# Fitting a minibinder to a charged site on adenylate kinase

How do you grip a surface crowded with arginines? Charged side chains are comfortable in water, so a binder that covers them has to offer something in return. This site on bacterial adenylate kinase mixes them with acidic residues, exposed backbone and a hydrophobic patch, each with different demands.

The target sequence is: MRIILMGPPGCGKGTQGKMLEKKYGIPQLSTGDMLRQAVRDATPVGVRAKEKLDRGELVSDEILISIMRDRLGSEDCSRGCILDGYPRTIGQAESLDELFEEKGISLLAAINMDLPDDDVVARISGRRQCKSCGMGYHVEFKKPAKDGVCDQCGGELYQRSDDNEKTIRDRLLVYNEKTAPLLGYYEKRGLLFSIPGTGSIDEIFNNICSLIDKRMAVSGS

The starting design, a helical minibinder of 65 residues, is: MSSMFARLEKIGRDFGEANGVHEKMEEFLSLFRARYPDEEDDEVMEQMSVAMDLLMERLLRELNQ

Computed backbone of the complex, before any changes:
């Protein structure tokens, strides 16, 4: 079972990935976590990544696919994985397809969490965080008992400086522009499945699980 | 340039101040800002975060020697 999770910032993609990881017993693979691990393990590709990162440069697509190749060879990925944050471009998607073919494995689904821009803005602009303990809140969807006060520790709640509407909409413009070709890529291959990104965490999770289970039944046949 | 960079800059500057390595952290932040001045791209931000985490880990290791 190999899936790709896609969705705009603030859609809860990370939360859903961790819930899927727990339910299906397969790892959630984020590009950042894989880069950190490769550098810490001092693999040949991890050394190359460290040289780039130490100079303030992005790692190349060649380094990213090499790190992915190494990670997919680990025993904990034998039953599958959840890809989060990769691929982000057509070139990366093509490289991933070549890697899957090389390993004799297949993508089950690319799952798009479809959350309209206005809903993204509402989710991110309304979130609050405790300065002291880091507990998260939302002015509409997860209110504290007292306005501006953390329920857990009594600390002050604040809005992150980058959670303003203009900044969020600027990020969404970049996200949507870069994501649209990727959605088309998987749609043409019959692998794209969109689910509503609206609703509760549990409703979204159940929809994703229903999709996965349906796809696995067809593929396993 | 962007508020996403401003958050990571704050984390790096706070670390540099707390650990007496401000100049090394400013050098890193300056390199990244010079190369990616206007990026609101999640990939750029993710990799900058990784690079900064790795630098901070290295600096802490050096301080403990």
């Amino acid at each position: 079972m190999r899936i790709i999770l896609m969705g705009p910032p603030g859609c809860g993609k990370g939360t859903q990935g961790k819930m899927l990881e727990k339910k299906y017993g397969i790892p959630q693979l984020s590009t950042g976590d894989m880069l950190r691990q490769a550098v810490r393990d001092a693999t040949p590709v991890g050394v190359r990544a460290k040289e780039k990162l130490d100079r303030g440069e992005l790692v190349s697509d060649e380094i990213l696919i090499s790190i992915m190749r190494d990670r997919l060879g680990s025993e904990d990925c034998s039953r599958g994985c959840i890809l989060d944050g990769y691929p982000r471009t057509i070139g990366q998607a093509e490289s991933l397809d070549e890697l899957f073919e090389e390993k004799g494995i297949s993508l089950l689904a690319a799952i798009n969490m479809d959350l309209p821009d206005d809903d993204v803005v509402a989710r991110i602009s309304g979130r609050r965080q405790c300065k002291s303990c880091g507990m998260g809140y939302h002015v509409e969807f997860k209110k504290p008992a007292k306005d501006g006060v953390c329920d857990q520790c009594g600390g002050e709640l604040y809005q992150r400086s980058d959670d303003n509407e203009k900044t969020i909409r600027d990020r969404l413009l970049v996200y949507n522009e870069k994501t649209a070709p990727l959605l088309g890529y998987y749609e043409k291959r019959g692998l794209l499945f969109s689910i509503p990104g609206t609703g509760s965490i549990d409703e979204i999770f159940n929809n994703i699980c229903s999709l996965i289970d349906k796809r696995m039944a067809v593929s396993g046949s | 340039m962007s508020s996403m960079f401003a958050r990571l800059e704050k984390i790096g500057r706070d670390f540099g101040e707390a650990n007496g390595v401000h100049e090394k952290m400013e050098e890193f932040l300056s390199l990244f800002r010079a190369r990616y001045p206007d990026e609101e791209d999640d990939e750029v931000m993710e990799q900058m975060s990784v690079a900064m985490d790795l630098l901070m880990e290295r600096l802490l290791r050096e301080l403990n020697q």

Nothing here is measured; every structure and outcome is a computer prediction. Each candidate is built on the best design so far and compared with it, and edits always refer to the binder.

## Helix 2 and the following loop

The first candidate carries Leu31Pro, replacing a helix 2 leucine that only grazes the target's Arg55. Upon this edit, the complex is predicted to form less readily. No reliable bound arrangement emerges. With so little contact to lose, the likely cause is structural: proline lacks the backbone NH that helps hold a helix together.

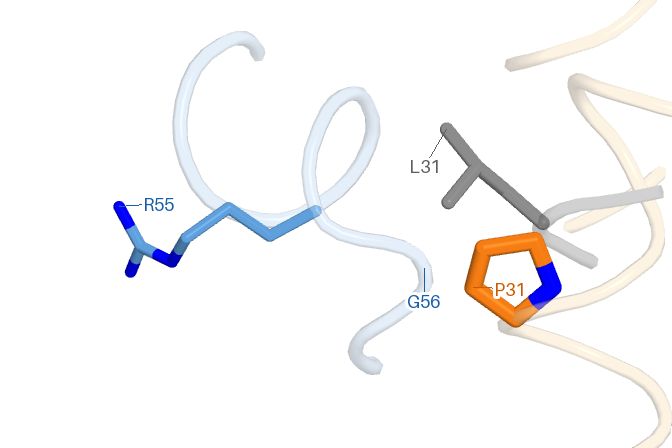
Leu31Pro beside target Arg55 and Gly56, with the old side chain gray, the new one orange and target residues blue. Dashes in these pictures mark polar contacts in a single prediction; a bond that most other predictions lack is treated as absent in the text.

Next comes Glu40His, in the loop before helix 3, where the glutamate rests against the target's Arg171. Per the model, the edit probably boosts affinity. The histidine keeps that contact and adds the target's Asp170, plausibly because a largely neutral ring tolerates an acidic neighbor that would repel glutamate. His40 is carried forward.

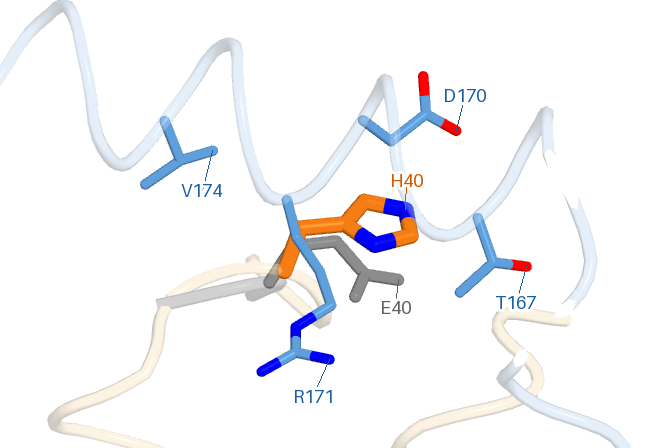
Glu40His with target Thr167, Asp170, Arg171 and Val174.

## Along helix 3

Asp42Gln and Val50Leu arrive together. The aspartate forms a salt bridge with the target's Arg171, and the valine lies against target Gly32 and Arg36. The predicted consequence is that binding worsens. Gln42 hardly reaches Arg171, while Leu50 meets target Leu35, Arg36 and Leu53. The lost charge pair is a reasonable suspect, though the larger leucine may contribute.

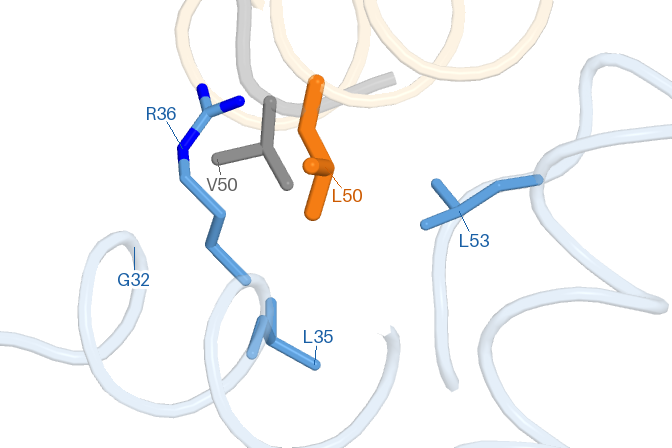
Val50Leu among target Gly32, Leu35, Arg36 and Leu53.

A related candidate pairs Asp42Val with Val50Leu, starting from the same salt bridge and packing. All told, this variant is expected to bind far more weakly, and the model cannot place it with confidence. It differs from the previous candidate only at position 42, so valine fares worse there than glutamine, perhaps because it is nonpolar and its branched shape suits helices poorly. Neither pair is kept.

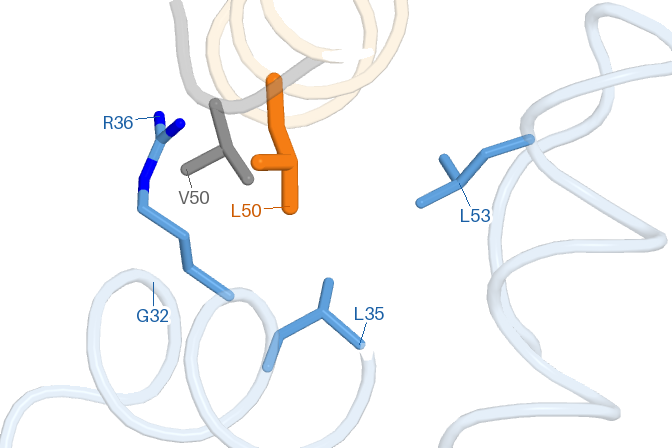
Val50Leu in this second pairing, with target Gly32, Leu35, Arg36 and Leu53.

## Helices 1 and 3 together

Met4Arg changes a helix 1 residue touching the target's Arg171, and Val44Thr changes a helix 3 residue touching its Leu58. The computation suggests that the pair may render the binder less potent. Thr44 still meets Leu58, but Arg4 finds no lasting partner. The binder's loop suffers too: His40 leaves target Asp170 and Arg171, and Asp41 loses its salt bridge to target Lys178. Repulsion between the new arginine and Arg171 could be responsible.

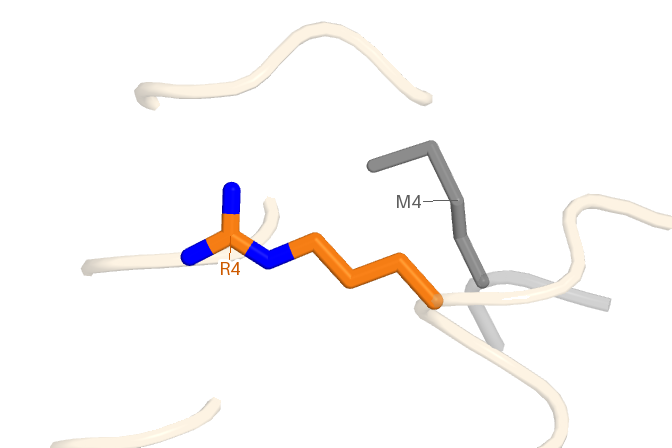
Met4Arg, with the old binder laid onto the new pose and no target residue near enough to draw.

The next edits are Arg7Lys and Gln47Phe. Arg7 lies against the target's Asp162 and, despite their shared charge, Arg160. Gln47 touches target Leu35 and Leu58 and hydrogen-bonds to the backbone of Val59. Carrying both edits, the binder is severely impaired in predicted binding, with no trustworthy placement. Phenylalanine cannot make that hydrogen bond and may be too bulky, while lysine lacks arginine's flat packing surface. Either could matter.

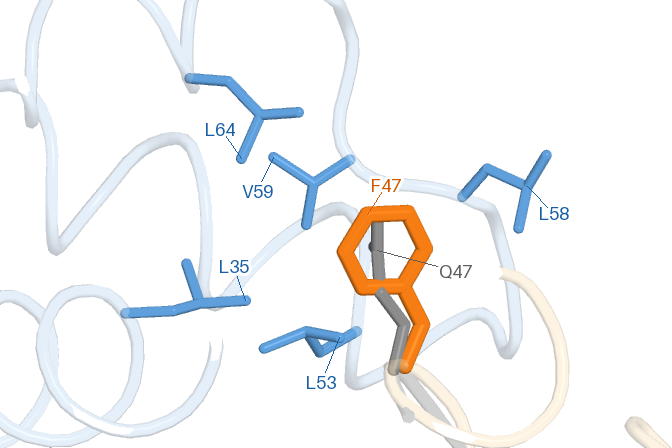
Gln47Phe with target Leu35, Leu53, Leu58, Val59 and Leu64.

Met4Gln revisits the methionine on the target's Arg171, alongside Glu43Asn, which shortens a residue that touches target Arg88 and hydrogen-bonds to Gln92. Upon these edits, the modelled complex forms less readily. Asn43 hydrogen-bonds to Arg88, but Gln4 has no stable contact. The binder shifts, gaining contacts with target Lys131, Gly134 and Tyr158 while losing packing against Asp162 and Glu57. The new contacts apparently fail to repay the losses.

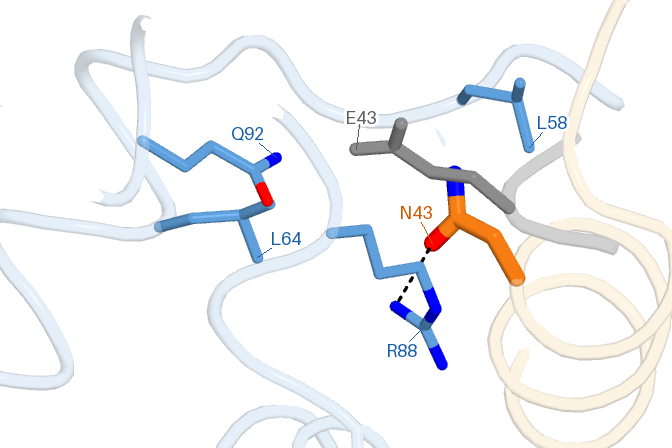
Glu43Asn near target Leu58, Leu64, Arg88 and Gln92.

Ser3Pro and Glu46Asp follow. Ser3 touches the target's Asp162 and hydrogen-bonds to its Thr167 and the backbone of its Ser161. Glu46 pairs with target Arg88 and hydrogen-bonds to the backbone of Gly32. Per the model, the combination probably raises affinity. Pro3 nestles against Asp162 and Thr167, Asp46 keeps the Arg88 salt bridge, and the binder's Met4 now reaches Thr167 too. Proline is usually tolerated in a helix's first turn and may stiffen it, although neither edit can take sole credit. Both are carried forward.

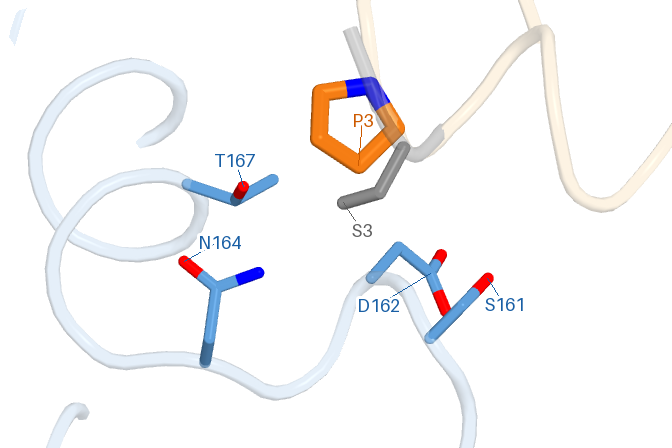
Ser3Pro beside target Ser161, Asp162, Asn164 and Thr167.

Asp42Arg and Glu43Gln alter adjacent acids, the first paired with the target's Arg171 and the second touching its Arg88. Here the computed consequence is that binding worsens sharply. The binder moves, with Arg42 reaching target Asp84 and Gln43 hydrogen-bonding to target Gly85, Arg88 and Gln92. Meanwhile the binder's Pro3 and Met4 come away from target Asp162. Removing two negative charges and adding a positive one probably suits this arginine-rich region poorly.

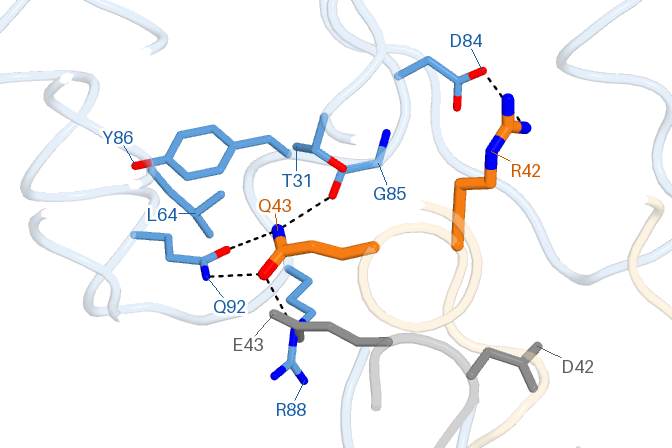
Asp42Arg and Glu43Gln with target residues including Asp84, Gly85, Arg88 and Gln92.

## The hydrophobic patch and the charged flanks

Arg35Thr replaces a helix 2 arginine that hydrogen-bonds to the target's Arg55 backbone, touches Gly56 and pairs with Glu57. Its companion, Leu54Tyr, replaces a helix 3 leucine lying on target Arg36 and Val39. All told, the variant is predicted to bind much more weakly, and its position is uncertain. Threonine presumably cannot reproduce arginine's reach or charge, and tyrosine may crowd its neighbors.

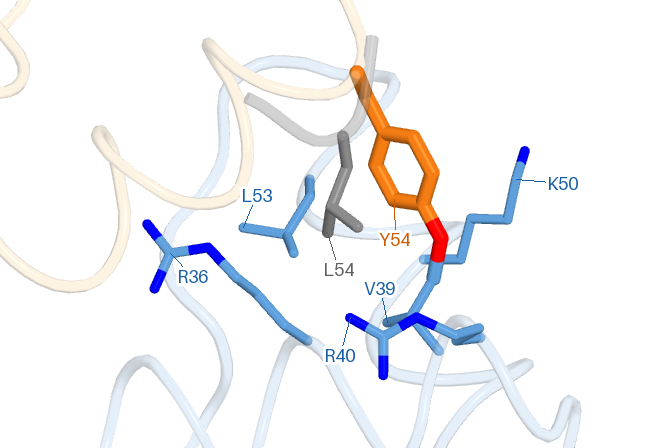
Leu54Tyr with target Arg36, Val39, Arg40, Lys50 and Leu53.

His40Glu restores the starting loop residue, together with Arg58Glu on helix 3. His40 touches the target's Asp170 and Arg171, while Arg58 pairs with target Asp54 close to Lys50. In the model, these edits may render the binder far less potent. No dependable complex results, but each edit would put an acid near a target acid, making repulsion a plausible cause.

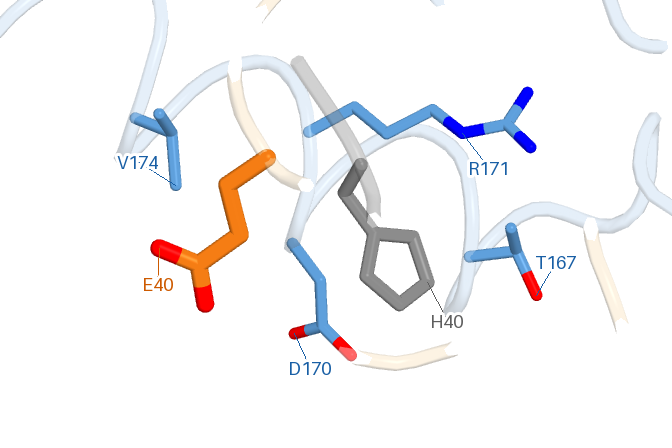
His40Glu with target Thr167, Asp170, Arg171 and Val174.

Gln47Met and Ala51Gln both face the hydrophobic patch. Gln47 touches the target's Leu58 and hydrogen-bonds to its Val59 backbone, and Ala51 sits on target Leu53. Carrying this pair, the binder is impaired in computed binding. Met47 contacts target Leu35 and Leu58, and Gln51 contacts Leu53 and Leu58 while hydrogen-bonding to the target's Glu57 backbone. However, the Val59 bond disappears, and the binder's Met4 and His40 lose touch with target Thr167 and Arg171, respectively. Extra local packing may come at the expense of the overall fit.

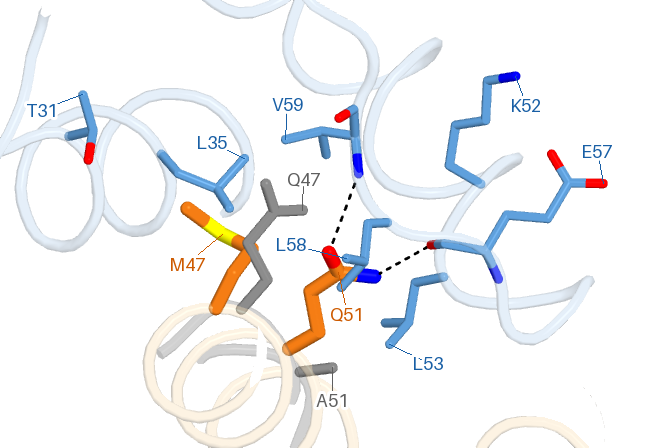
Gln47Met and Ala51Gln with target residues including Leu35, Leu53, Glu57, Leu58 and Val59.

## Around the rim and back to helix 3

Arg7Asn and His40Gln introduce two neutral amides. At this stage Arg7 leans on the target's Arg160 and forms a salt bridge with Asp162, while His40 lies against target Asp170 and Arg171. Upon these edits, the complex is predicted to form far less readily. The model settles on no convincing arrangement, so loss of the salt bridge or the ring's packing is only a possible explanation.

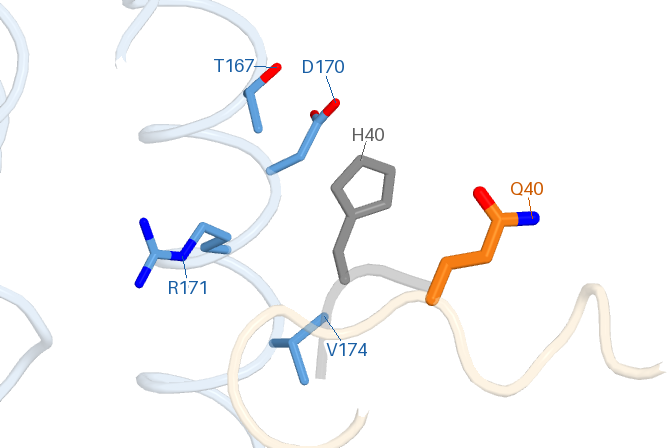
His40Gln near target Thr167, Asp170, Arg171 and Val174, with the variant laid onto the earlier design's pose.

Glu39Ser, in the loop, and Leu55Lys, on helix 3, change residues that make no persistent contact with the target. Per the model, the pair probably boosts affinity by a large margin. Neither new residue holds a steady contact either, so the contacts do not explain the gain. An effect on overall charge or on the binder's own fold is conceivable. Both edits are carried forward.

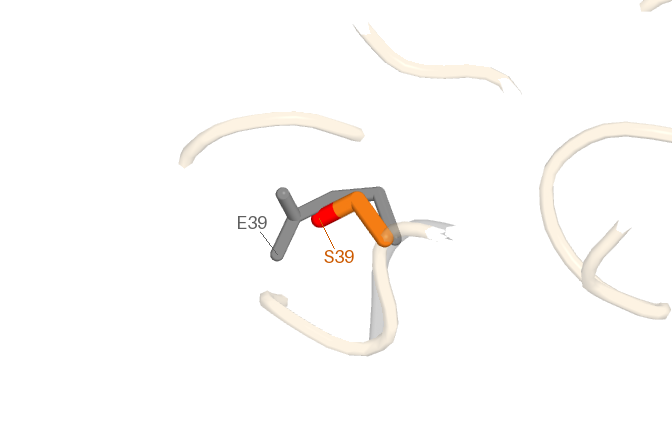
Glu39Ser, with no target residue close enough to draw.

Met4His and Phe32Ser replace two hydrophobic side chains. Met4 now touches the target's Asp162, Thr167 and Arg171, and Phe32, on helix 2, covers target Gly56. The predicted result is that binding worsens greatly. Neither replacement keeps a stable contact, and the binder slips, pulling its Pro3 off the target. New polar contacts, including binder Glu26 with target Arg171, seem a poor substitute for the lost packing.

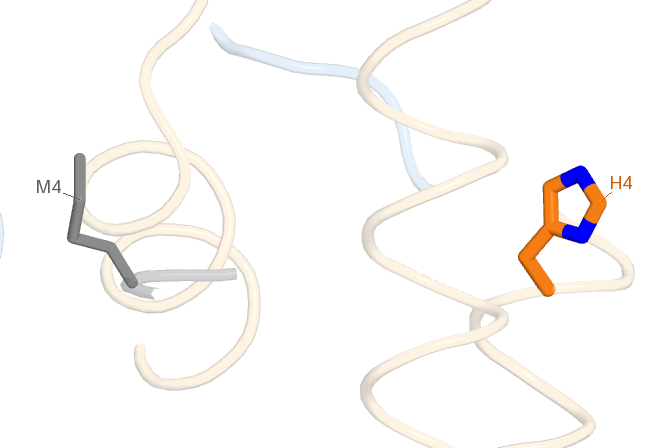
Met4His, with the old binder laid onto the new pose and no target residue within drawing range.

Asp46Glu lengthens the acid paired with the target's Arg88, while Met52Ile changes a helix 3 residue with no regular target partner. All told, this variant is expected to bind about as well as the best design so far. Glu46 keeps the salt bridge and touches target Gly32, Ile52 stays unengaged, and the binder's Leu54 loses contact with target Arg36. Either acid appears workable at position 46, and these edits are not adopted.

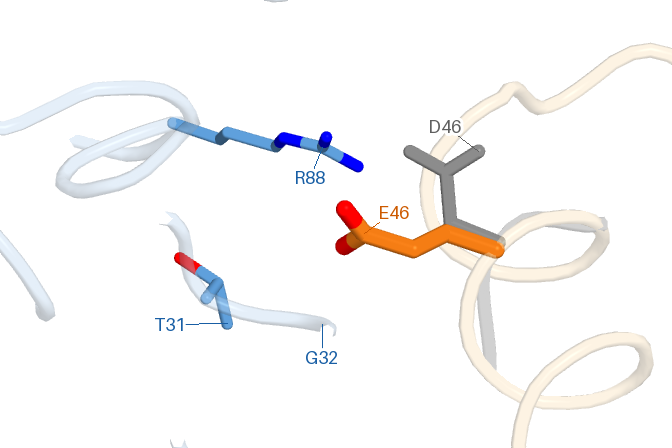
Asp46Glu with target Thr31, Gly32 and Arg88.

## The whole interface

The best design overall combines Ser3Pro, Glu39Ser, Glu40His, Glu46Asp and Leu55Lys. It is predicted to bind far better than the start, with a confidently modelled interface.

Its sequence is: MSPMFARLEKIGRDFGEANGVHEKMEEFLSLFRARYPDSHDDEVMDQMSVAMDLKMERLLRELNQ

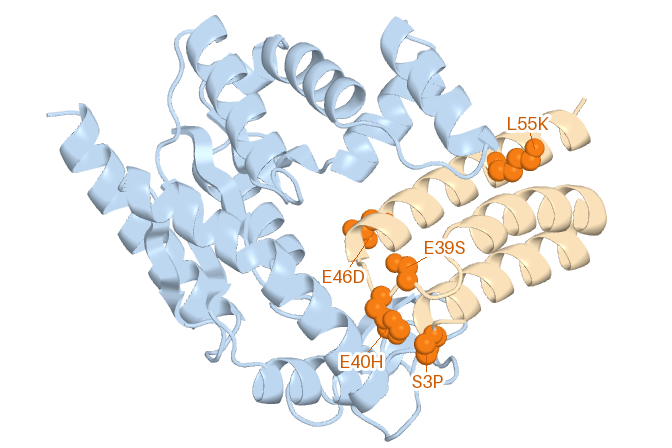
The final complex, with the target pale blue, the binder pale orange and side chains that differ from the start as orange spheres.

The predictions favor charges matched to their immediate neighbors. Binder acids at 41 and 43 pair with target Lys178, and those at 42, 46, 53 and 57 pair with Arg171, Arg88, Arg36 and Arg40, respectively. Binder arginines at 7, 35 and 58 answer the target's Asp162, Glu57 and Asp54. At position 40, beside target Asp170, histidine is preferred to glutamate.

Among these charges, the favored design packs with Pro3 and Met4 on helix 1, Leu31 and Phe32 on helix 2, and small to medium nonpolar side chains at 44, 50, 51 and 54. Its Gln47 supplies both packing and a hydrogen bond to the target's backbone. Since most edits come in pairs and some positions are never varied, many of these preferences remain inferences.

The predictions disfavor proline within helix 2, and combinations that strip out salt bridges, make Met4 polar or add bulk along helix 3's binding face. They also reward attention to positions outside the contact surface, where Ser39 and Lys55 together bring a large computed gain.